Maturing a nanobody against an Actinomycetes protein domain, one candidate at a time

The target is an alpha-glucosidase C-terminal domain-containing protein from Actinomycetes, and the sequence shown may be one domain of it.

Target sequence: MEPRPRRSHRRHLVRTRNGTRPPPAAGRTRVPAGDDPKCYALRRTSEDGKQTALRVYNFDSGAKNVTVDLTGTGIDTRQTPKDLYDGGKGPAIKGTKYTVSLPAYGFKILEVRAR

Starting nanobody, the first baseline: EVQLVESGGGLVQPGGSLRLSCAASGRTSSIGFMAWFRQAPGQEREFVAGIVVSDGVNLYADSVRGRFTNSRDNSKNTLYLQMNSLRAEDTAVYYCAAGVIPRGGSLADGKSYDYWGQGTLVTVSS

Predicted structure:
Amino acid sequence: MEPRPRRSHRRHLVRTRNGTRPPPAAGRTRVPAGDDPKCYALRRTSEDGKQTALRVYNFDSGAKNVTVDLTGTGIDTRQTPKDLYDGGKGPAIKGTKYTVSLPAYGFKILEVRAR
Amino acid sequence: EVQLVESGGGLVQPGGSLRLSCAASGRTSSIGFMAWFRQAPGQEREFVAGIVVSDGVNLYADSVRGRFTNSRDNSKNTLYLQMNSLRAEDTAVYYCAAGVIPRGGSLADGKSYDYWGQGTLVTVSS
């Protein structure tokens, strides 16, 4: 099975200078995830501008609830995003604070509508 | 149809450094994530470090964070692991792994990886 979405994630090359937390590249904007250094999130827009993904990461060896702040991101705060890797639904977004539960060293990539 | 070849292992004294390489060949454009695992004698294989290729985000096991640096050269399809401040407990066979699409899971779960290298031995001993 080839579950990869054709257009939203294909071939966005990112060169890392330090190998840990790369600086945002074109089409990518960091999304605040509170003060916890083990939590990280990005908004990524496809090269054609038509698809937006919210990427959320847990850098910790334990499971975490990662809460991101969608204020100012351009992401529509009333939606149920699509999980781009399993084809299912992510948790519903019901405001500017959005929480994603992740296993140890886990991440989630969610297709979202922009406003 | 991805082949992974590790290199750079060897014998090193405690406090020393080594750099491991994992060269990927074949249908490498489909690789979405890569990782290093290690296995010491009598132990289960454990996650060391991983990278999400599309955004360059690295994740590290707590035991190596601050000492090991993971990086990838996309033009050469090669993953590097710079290992500094090596300790006896870092002795293990180190494996490179690659996957096409994470199944919504953890980079530390070996079942997420479709391709594995043969391993390269690192021995830290005085």
């Amino acid at each position: 099975m080839e579950p990869r979405p054709r257009r939203s994630h294909r071939r966005h090359l990112v060169r890392t200078r330090n190998g840990t937390r790369p600086p945002p590249a074109a089409g990518r904007t960091r999304v605040p995830a509170g003060d916890d250094p083990k939590c990280y999130a990005l908004r990524r827009t496809s090269e054609d501008g038509k698809q937006t993904a919210l990427r959320v990461y847990n850098f910790d060896s334990g499971a975490k609830n990662v809460t991101v702040d969608l204020t100012g991101t351009g992401i529509d705060t009333r939606q149920t995003p699509k999980d781009l890797y399993d084809g299912g639904k992510g948790p519903a977004i019901k405001g500017t604070k959005y929480t994603v539960s992740l296993p140890a060293y886990g991440f989630k990539i969610l297709e979202v509508r922009a406003r | 149809e991805v082949q992974l070849v590790e290199s750079g292992g060897g014998l090193v004294q405690p406090g020393g450094s080594l750099r491991l390489s994992c060269a990927a060949s074949g249908r490498t454009s489909s690789i979405g994530f890569m990782a290093w695992f290690r296995q010491a004698p009598g132990q289960e294989r454990e996650f060391v470090a991983g990278i999400v290729v599309s955004d360059g985000v690295n994740l590290y096991a707590d035991s190596v964070r601050g000492r090991f640096t993971n990086s990838r050269d996309n033009s050469k399809n090669t993953l590097y692991l710079q290992m500094n401040s090596l300790r006896a407990e870092d002795t293990a066979v180190y494996y490179c792994a690659a996957g096409v699409i994470p199944r919504g899971g953890s980079l530390a779960d070996g079942k997420s990886y479709d391709y594995w290298g043969q391993g390269t031995l690192v021995t830290v001993s005085s």

Every interface described here is a computer model, and every verdict on binding is a prediction scored from such models, not a measurement.

The first candidate carries two mutations, D to E at position 55 and S to Y at position 106 (positions are counted straight along the chain, not by an antibody scheme). Predicted binding is reduced, so the baseline stays. In the baseline, the binder's D55, in CDR2, forms a salt bridge with the target's R55, hydrogen-bonds to its Y57 and packs against L42. S106, in CDR3, hydrogen-bonds to the backbone of the target's A104. The candidate's modelled interface is too uncertain to show what replaces these contacts. E keeps the negative charge, so added size at one or both positions is a possible cause, but the pair cannot be separated.

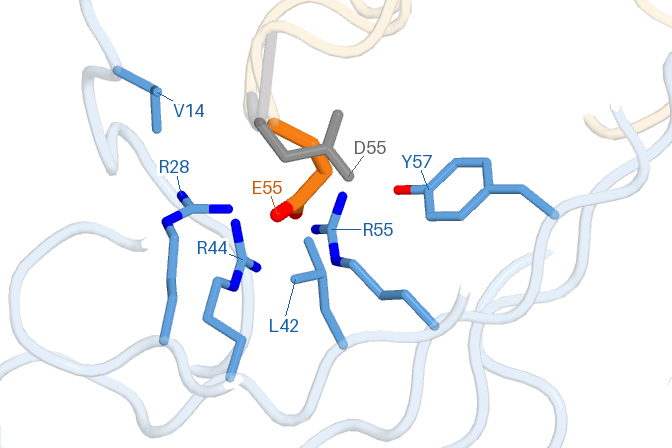
D to E at position 55, with the old side chain in gray, the new one in orange and target residues including R44, R55 and Y57 in blue. These views use one predicted model apiece and draw its polar contacts as dashes; the text follows the consensus of the predictions, so the two can differ.

Next come D to V at position 55 and V to Y at position 100. This candidate also ranks lower, and the baseline is kept. V100, in CDR3, has no steady contact with the target to lose, whereas D55 has its salt bridge and hydrogen bond. V is uncharged and can make neither with its side chain, which probably matters, although Y100 may contribute. Again the model does not settle on a reliable new interface.

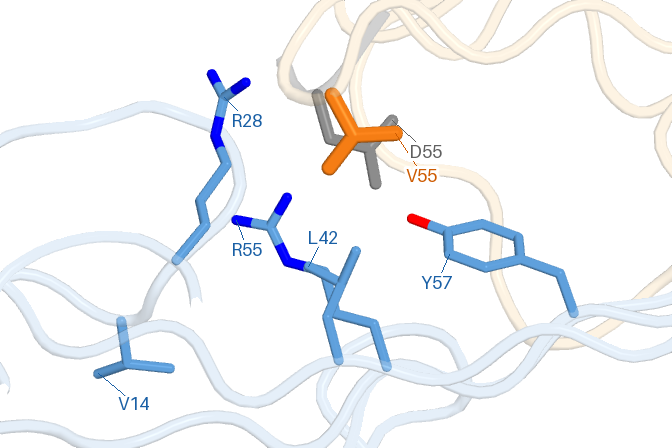
D to V at position 55, drawn with the target's R28, L42, R55 and Y57.

Another candidate pairs D to W at position 55 with N to E at position 58. Together they are expected to hurt binding, and the baseline is unchanged. N58, in CDR2, lies against the target's G19 and T20, pairing backbone to backbone with T20 and reaching the backbone of G19 with its side chain. No dependable contacts can be read for either new residue. W is large and carries no charge to answer R55, a plausible reason for the drop, but the effect of E58 is not isolated.

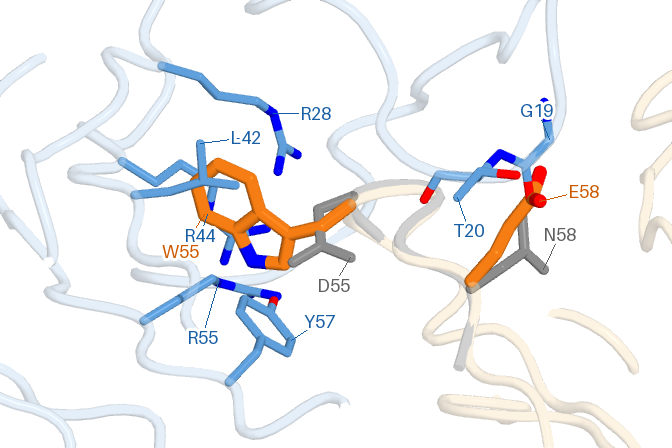
D to W at position 55 and N to E at position 58, drawn with target residues including T20, R44, R55 and Y57.

A single mutation follows, I to L at position 101. Predicted binding is unchanged, and the baseline keeps I. This CDR3 residue packs on the target's Y85, a loop residue, and L does the same even though the binder settles slightly differently. The two side chains are alike in size and greasiness, which likely explains the even result.

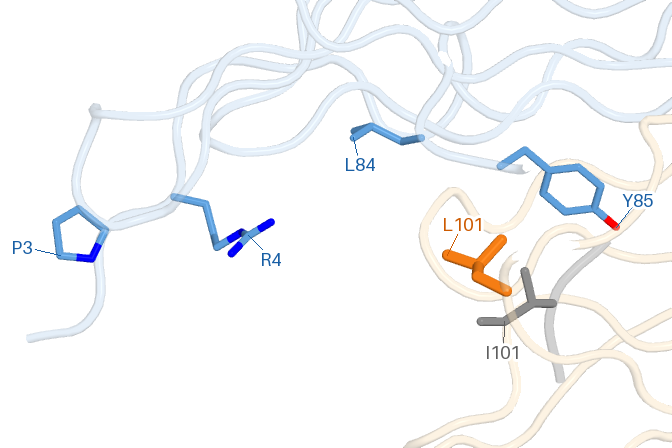
I to L at position 101, drawn with the target's L84 and Y85.

The following candidate combines G to S at position 56 with V to E at position 100. It is predicted to strengthen binding and becomes the new baseline. Neither new side chain makes a steady contact with the target: G56, in CDR2, only grazed P22, and position 100 touched nothing before or after. What changes is the placement of the binder, and D55 now forms a salt bridge with the target's R44. That extra pairing of opposite charges may account for the gain, but the share owed to each mutation is unknown.

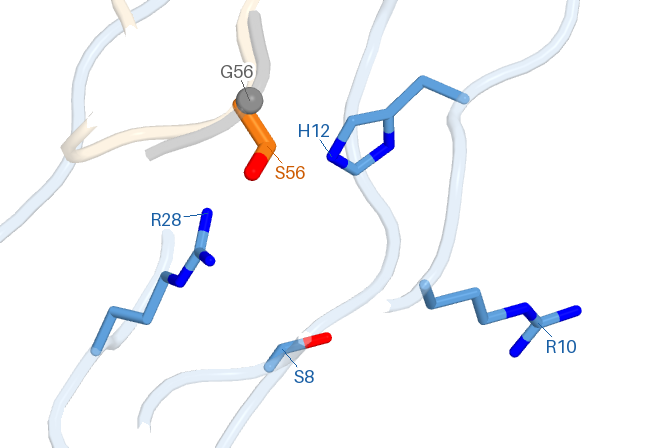
G to S at position 56, drawn with target residues including R10, H12 and R28.

On this baseline, N to T at position 58 is tried with P to A at position 102. The pair leaves predicted binding about the same, and neither is carried forward. N58 now only brushes the target's F59, while T58 pairs backbone to backbone with T20, packs on it and adds side-chain hydrogen bonds. At the same time A102, in CDR3, loses the packing that P102 had on Y85 and F107. A gain at one position may be offsetting a loss at the other.

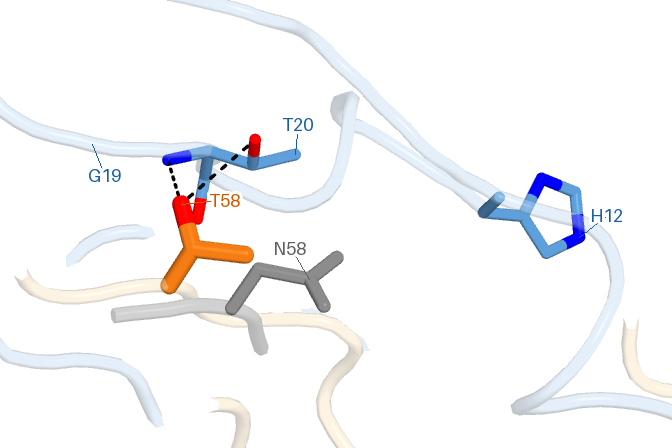
N to T at position 58, drawn with the target's H12, G19 and T20.

V to N at position 57 then joins the same N to T at position 58. Predicted binding falls by a large margin, and the baseline stands. V57, in CDR2, packs on the target's Y57 and F59, two aromatic residues. N is polar and suits such a greasy surface less well, which is the likelier trouble, since T58 was tolerated in the previous candidate. That is a hint, not proof, because N57 is never tried alone. The modelled interface is not firm enough to list new contacts.

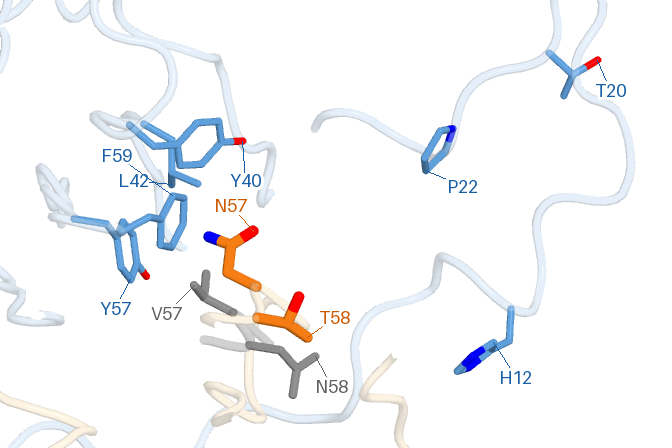
V to N at position 57 and N to T at position 58, drawn with target residues including T20, Y40, Y57 and F59.

The next two mutations are V to I at position 53 and I to T at position 101. This candidate ranks higher and is the new baseline. Position 53, in CDR2, has no steady target contact with either residue, and T101 gives up the packing of I101 on Y85. The binder shifts, and the backbone of S54 gains a hydrogen bond to the target's R28. These contacts only partly explain the result, and the two mutations cannot be credited separately.

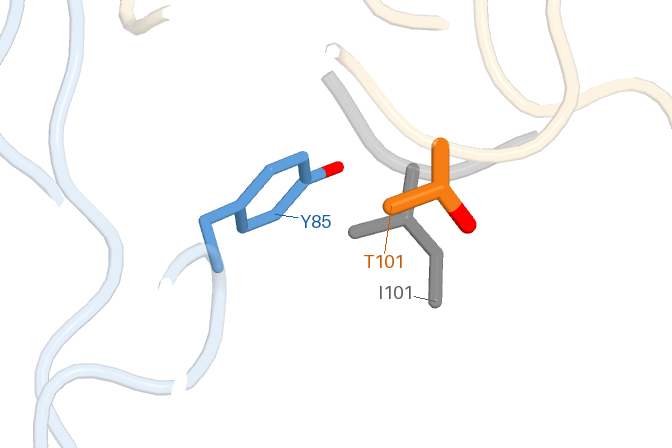
I to T at position 101, drawn with the target's Y85.

V to Y at position 52 is tested alone. It is expected to hurt badly, and V is retained. V52, in CDR2, packs on the target's Y57 and F107. The much bulkier Y may not fit the space that V fills there. With this change, the model no longer offers an interface to rely on.

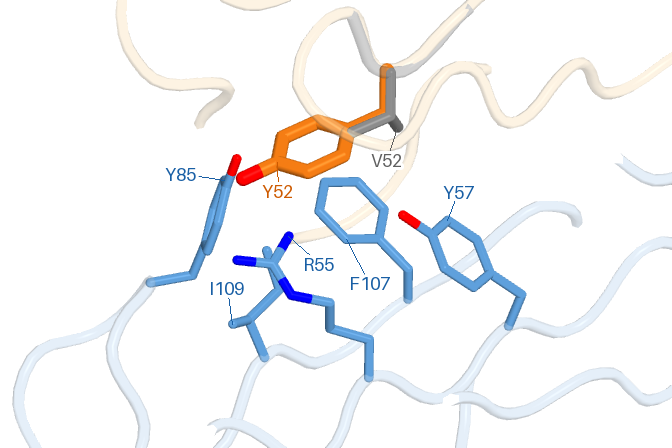
V to Y at position 52, drawn with target residues including Y57, Y85 and F107.

A lone E to V at position 100 restores the residue of the starting design. Predicted binding is unchanged, and E stays in the baseline. E100 makes no steady contact, and V100 merely grazes Y85. The hydrogen bond from the backbone of S54 to R28 disappears, yet the ranking hardly moves, so neither that bond nor the charge at position 100 seems decisive here.

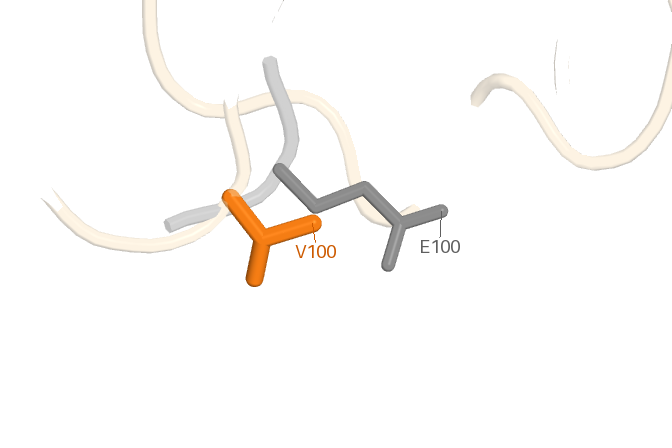
E to V at position 100, where no target residue is close enough to be drawn.

S to G at position 54 and D to A at position 55 arrive together. A large predicted loss follows, and both are dropped. In this baseline S54 hydrogen-bonds to R55 through its side chain and to R28 and R44 through its backbone. D55 bridges to both R44 and R55, hydrogen-bonds to Y57 and packs on R55 and Y57. G and A lack the polar and charged groups behind the side-chain bonds, which probably explains the fall, though not how it divides between them.

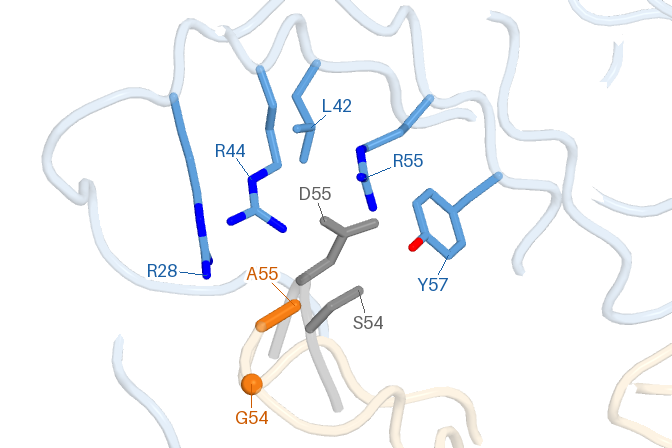
S to G at position 54 and D to A at position 55, drawn with target residues including R28, R44, R55 and Y57.

Another pair is V to E at position 57 and S to W at position 106. The candidate ranks far lower, and the baseline holds. V57 packs on P22, Y40, Y57 and F59 of the target, and S106 hydrogen-bonds to the backbone of A104. A charged E is a poor match for a largely greasy, aromatic patch, a likely contributor. W106 is also far larger than S, so the blame stays shared, and the resulting interface is unclear.

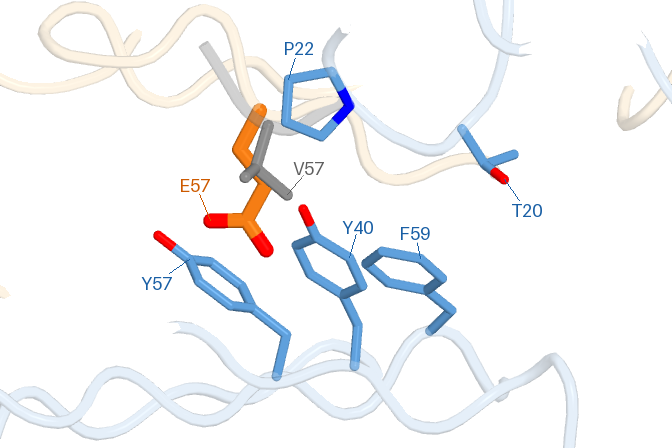
V to E at position 57, drawn with target residues including P22, Y40, Y57 and F59.

Position 55 is now changed by itself, D to Q. Predicted binding is strongly reduced, and D remains. Q is polar and can still hydrogen-bond, but it is neutral, so it cannot form the salt bridges that D55 makes with R44 and R55. The missing charge is the simplest explanation, although Q is also longer.

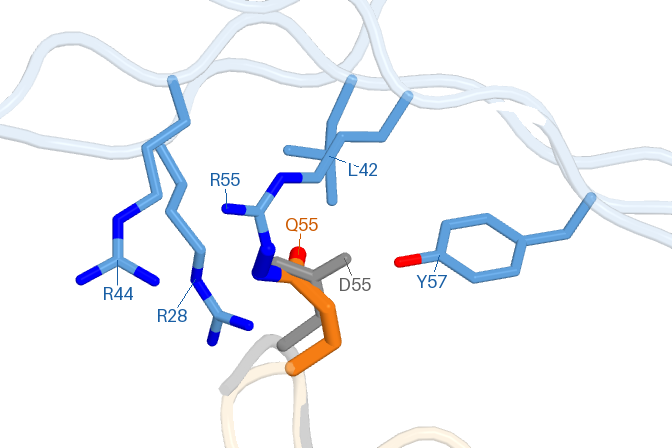
D to Q at position 55, drawn with target residues including R44, R55 and Y57.

The same position takes D to N, again alone. This too is predicted to weaken binding greatly, and the baseline is kept. N is nearly the same size as D but has no charge. The comparison therefore points to the negative charge itself, facing two arginines, as what this spot needs.

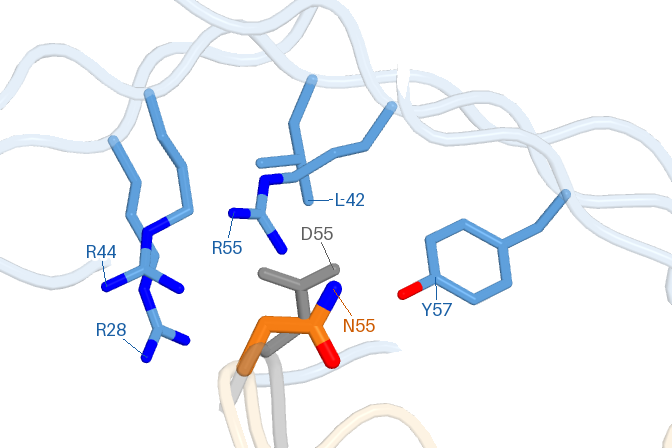
D to N at position 55, drawn with target residues including R28, R44, R55 and Y57.

D to I at position 55 is then paired with S to H at position 56. Predicted binding drops sharply, and neither mutation is adopted. S56 barely meets P22, while D55 carries the contacts with R44, R55 and Y57. I is greasy and uncharged, so losing the salt bridges is again a reasonable explanation, with any effect of H56 left unresolved.

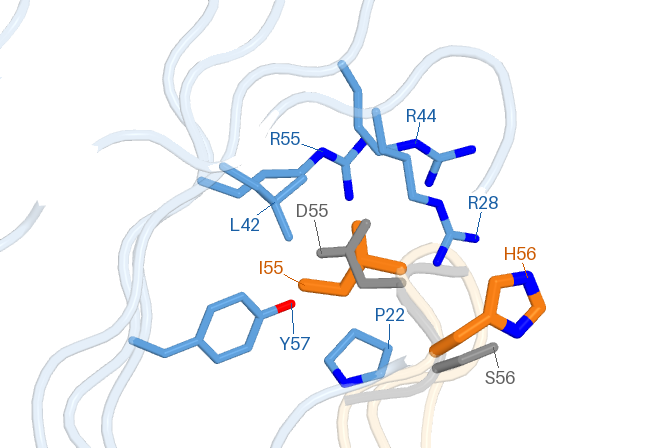
D to I at position 55 and S to H at position 56, drawn with target residues including P22, R44, R55 and Y57.

S to E at position 56 comes with L to W at position 107. The outcome is a large predicted loss, and the baseline does not change. L107, in CDR3, pairs backbone to backbone with the target's Y105 and packs on F107, whereas S56 has only a slight touch on P22. The bulk of W may disturb the closely packed position 107, but E56 could also play a part.

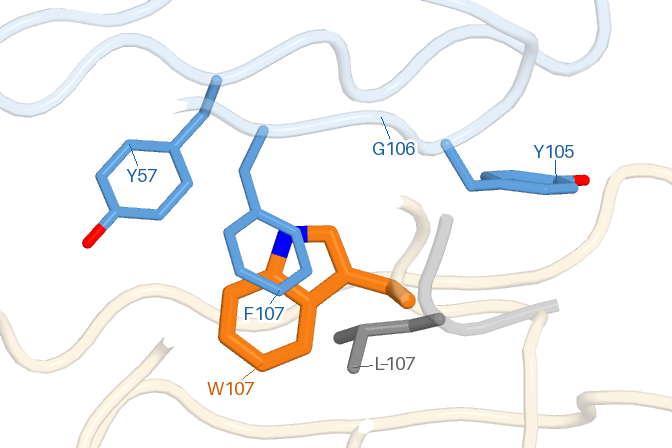
L to W at position 107, drawn with the target's Y57, Y105, G106 and F107.

R to S at position 103 is a single mutation in CDR3. Predicted binding is improved, and S103 enters the baseline. Neither R nor S makes a steady target contact in the models compared, though the binder shifts. The contacts do not explain the gain. Removing a positive charge may ease repulsion from a target rich in arginine and lysine.

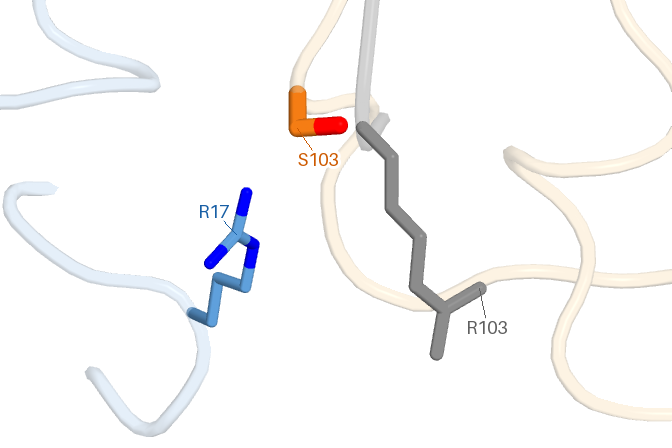
R to S at position 103, drawn with the target's R17.

The next candidate joins V to Q at position 52 with P to A at position 102. It ranks higher than the baseline and replaces it. Q52 still packs on Y57 and F107 and adds a hydrogen bond to Y57, while A102 keeps only faint touches on Y85, F107 and I109. The added polar contact at position 52 is a likely source of the gain, but the pair is not separated.

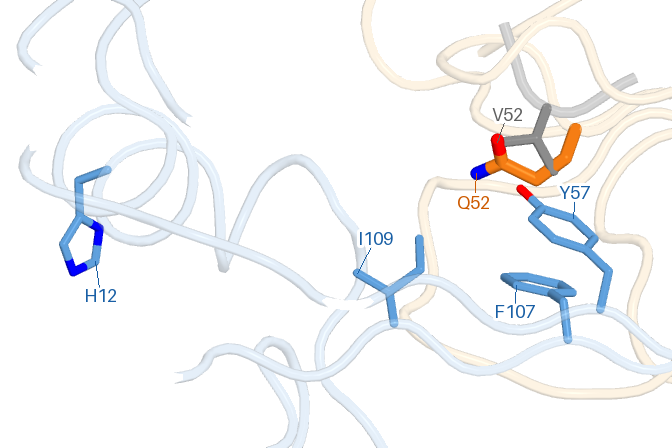
V to Q at position 52, drawn with the target's H12, Y57, F107 and I109.

That candidate is the overall best, predicted to rank far above the starting design. It differs at seven positions: Q52, I53, S56, E100, T101, A102 and S103. Whether it binds in reality is unknown.

Final sequence: EVQLVESGGGLVQPGGSLRLSCAASGRTSSIGFMAWFRQAPGQEREFVAGIQISDSVNLYADSVRGRFTNSRDNSKNTLYLQMNSLRAEDTAVYYCAAGETASGGSLADGKSYDYWGQGTLVTVSS

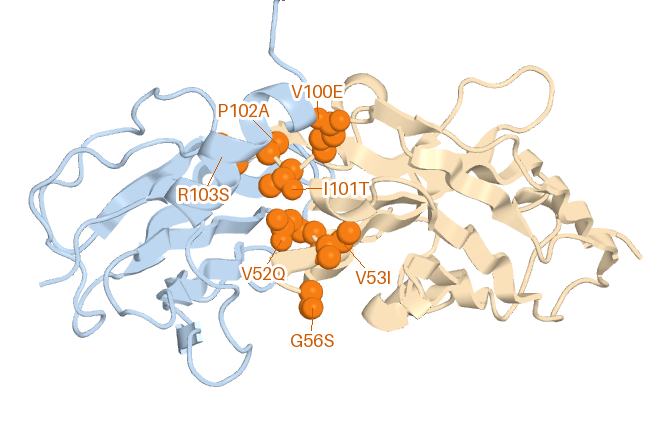
The whole final complex, with the target in pale blue, the binder in pale orange and the side chains that differ from the start as orange spheres.

In these predictions, the target wants a negative charge at binder position 55, where D meets R44, R55 and Y57. All seven replacements rank lower. N and Q do so alone, which makes charge the clearest lesson; E, which keeps the charge, failed only alongside Y106, so the limit on length is less certain. Next to it, S54 adds hydrogen bonds, but it was only changed together with D55.

Position 57 favors a compact greasy side chain such as V against Y40, Y57 and F59. Polar N and charged E both fared badly, each with a partner mutation. Position 52 favors a side chain that can pack on Y57 and F107 without great bulk: Q looks good, Y does not. In CDR3, L107 and S106 are best left alone, since large aromatics there came only in losing pairs. F47, L59 and A108 pack on the target's Y105 and were never varied.

Positions 100, 101 and 102 look more forgiving, and at 103 the predictions favor a small neutral S over R. The advice they support is to keep D55 and the greasy contact at 57, avoid bulk at 52, and look for gains at the edges of CDR3, where changes are better tolerated.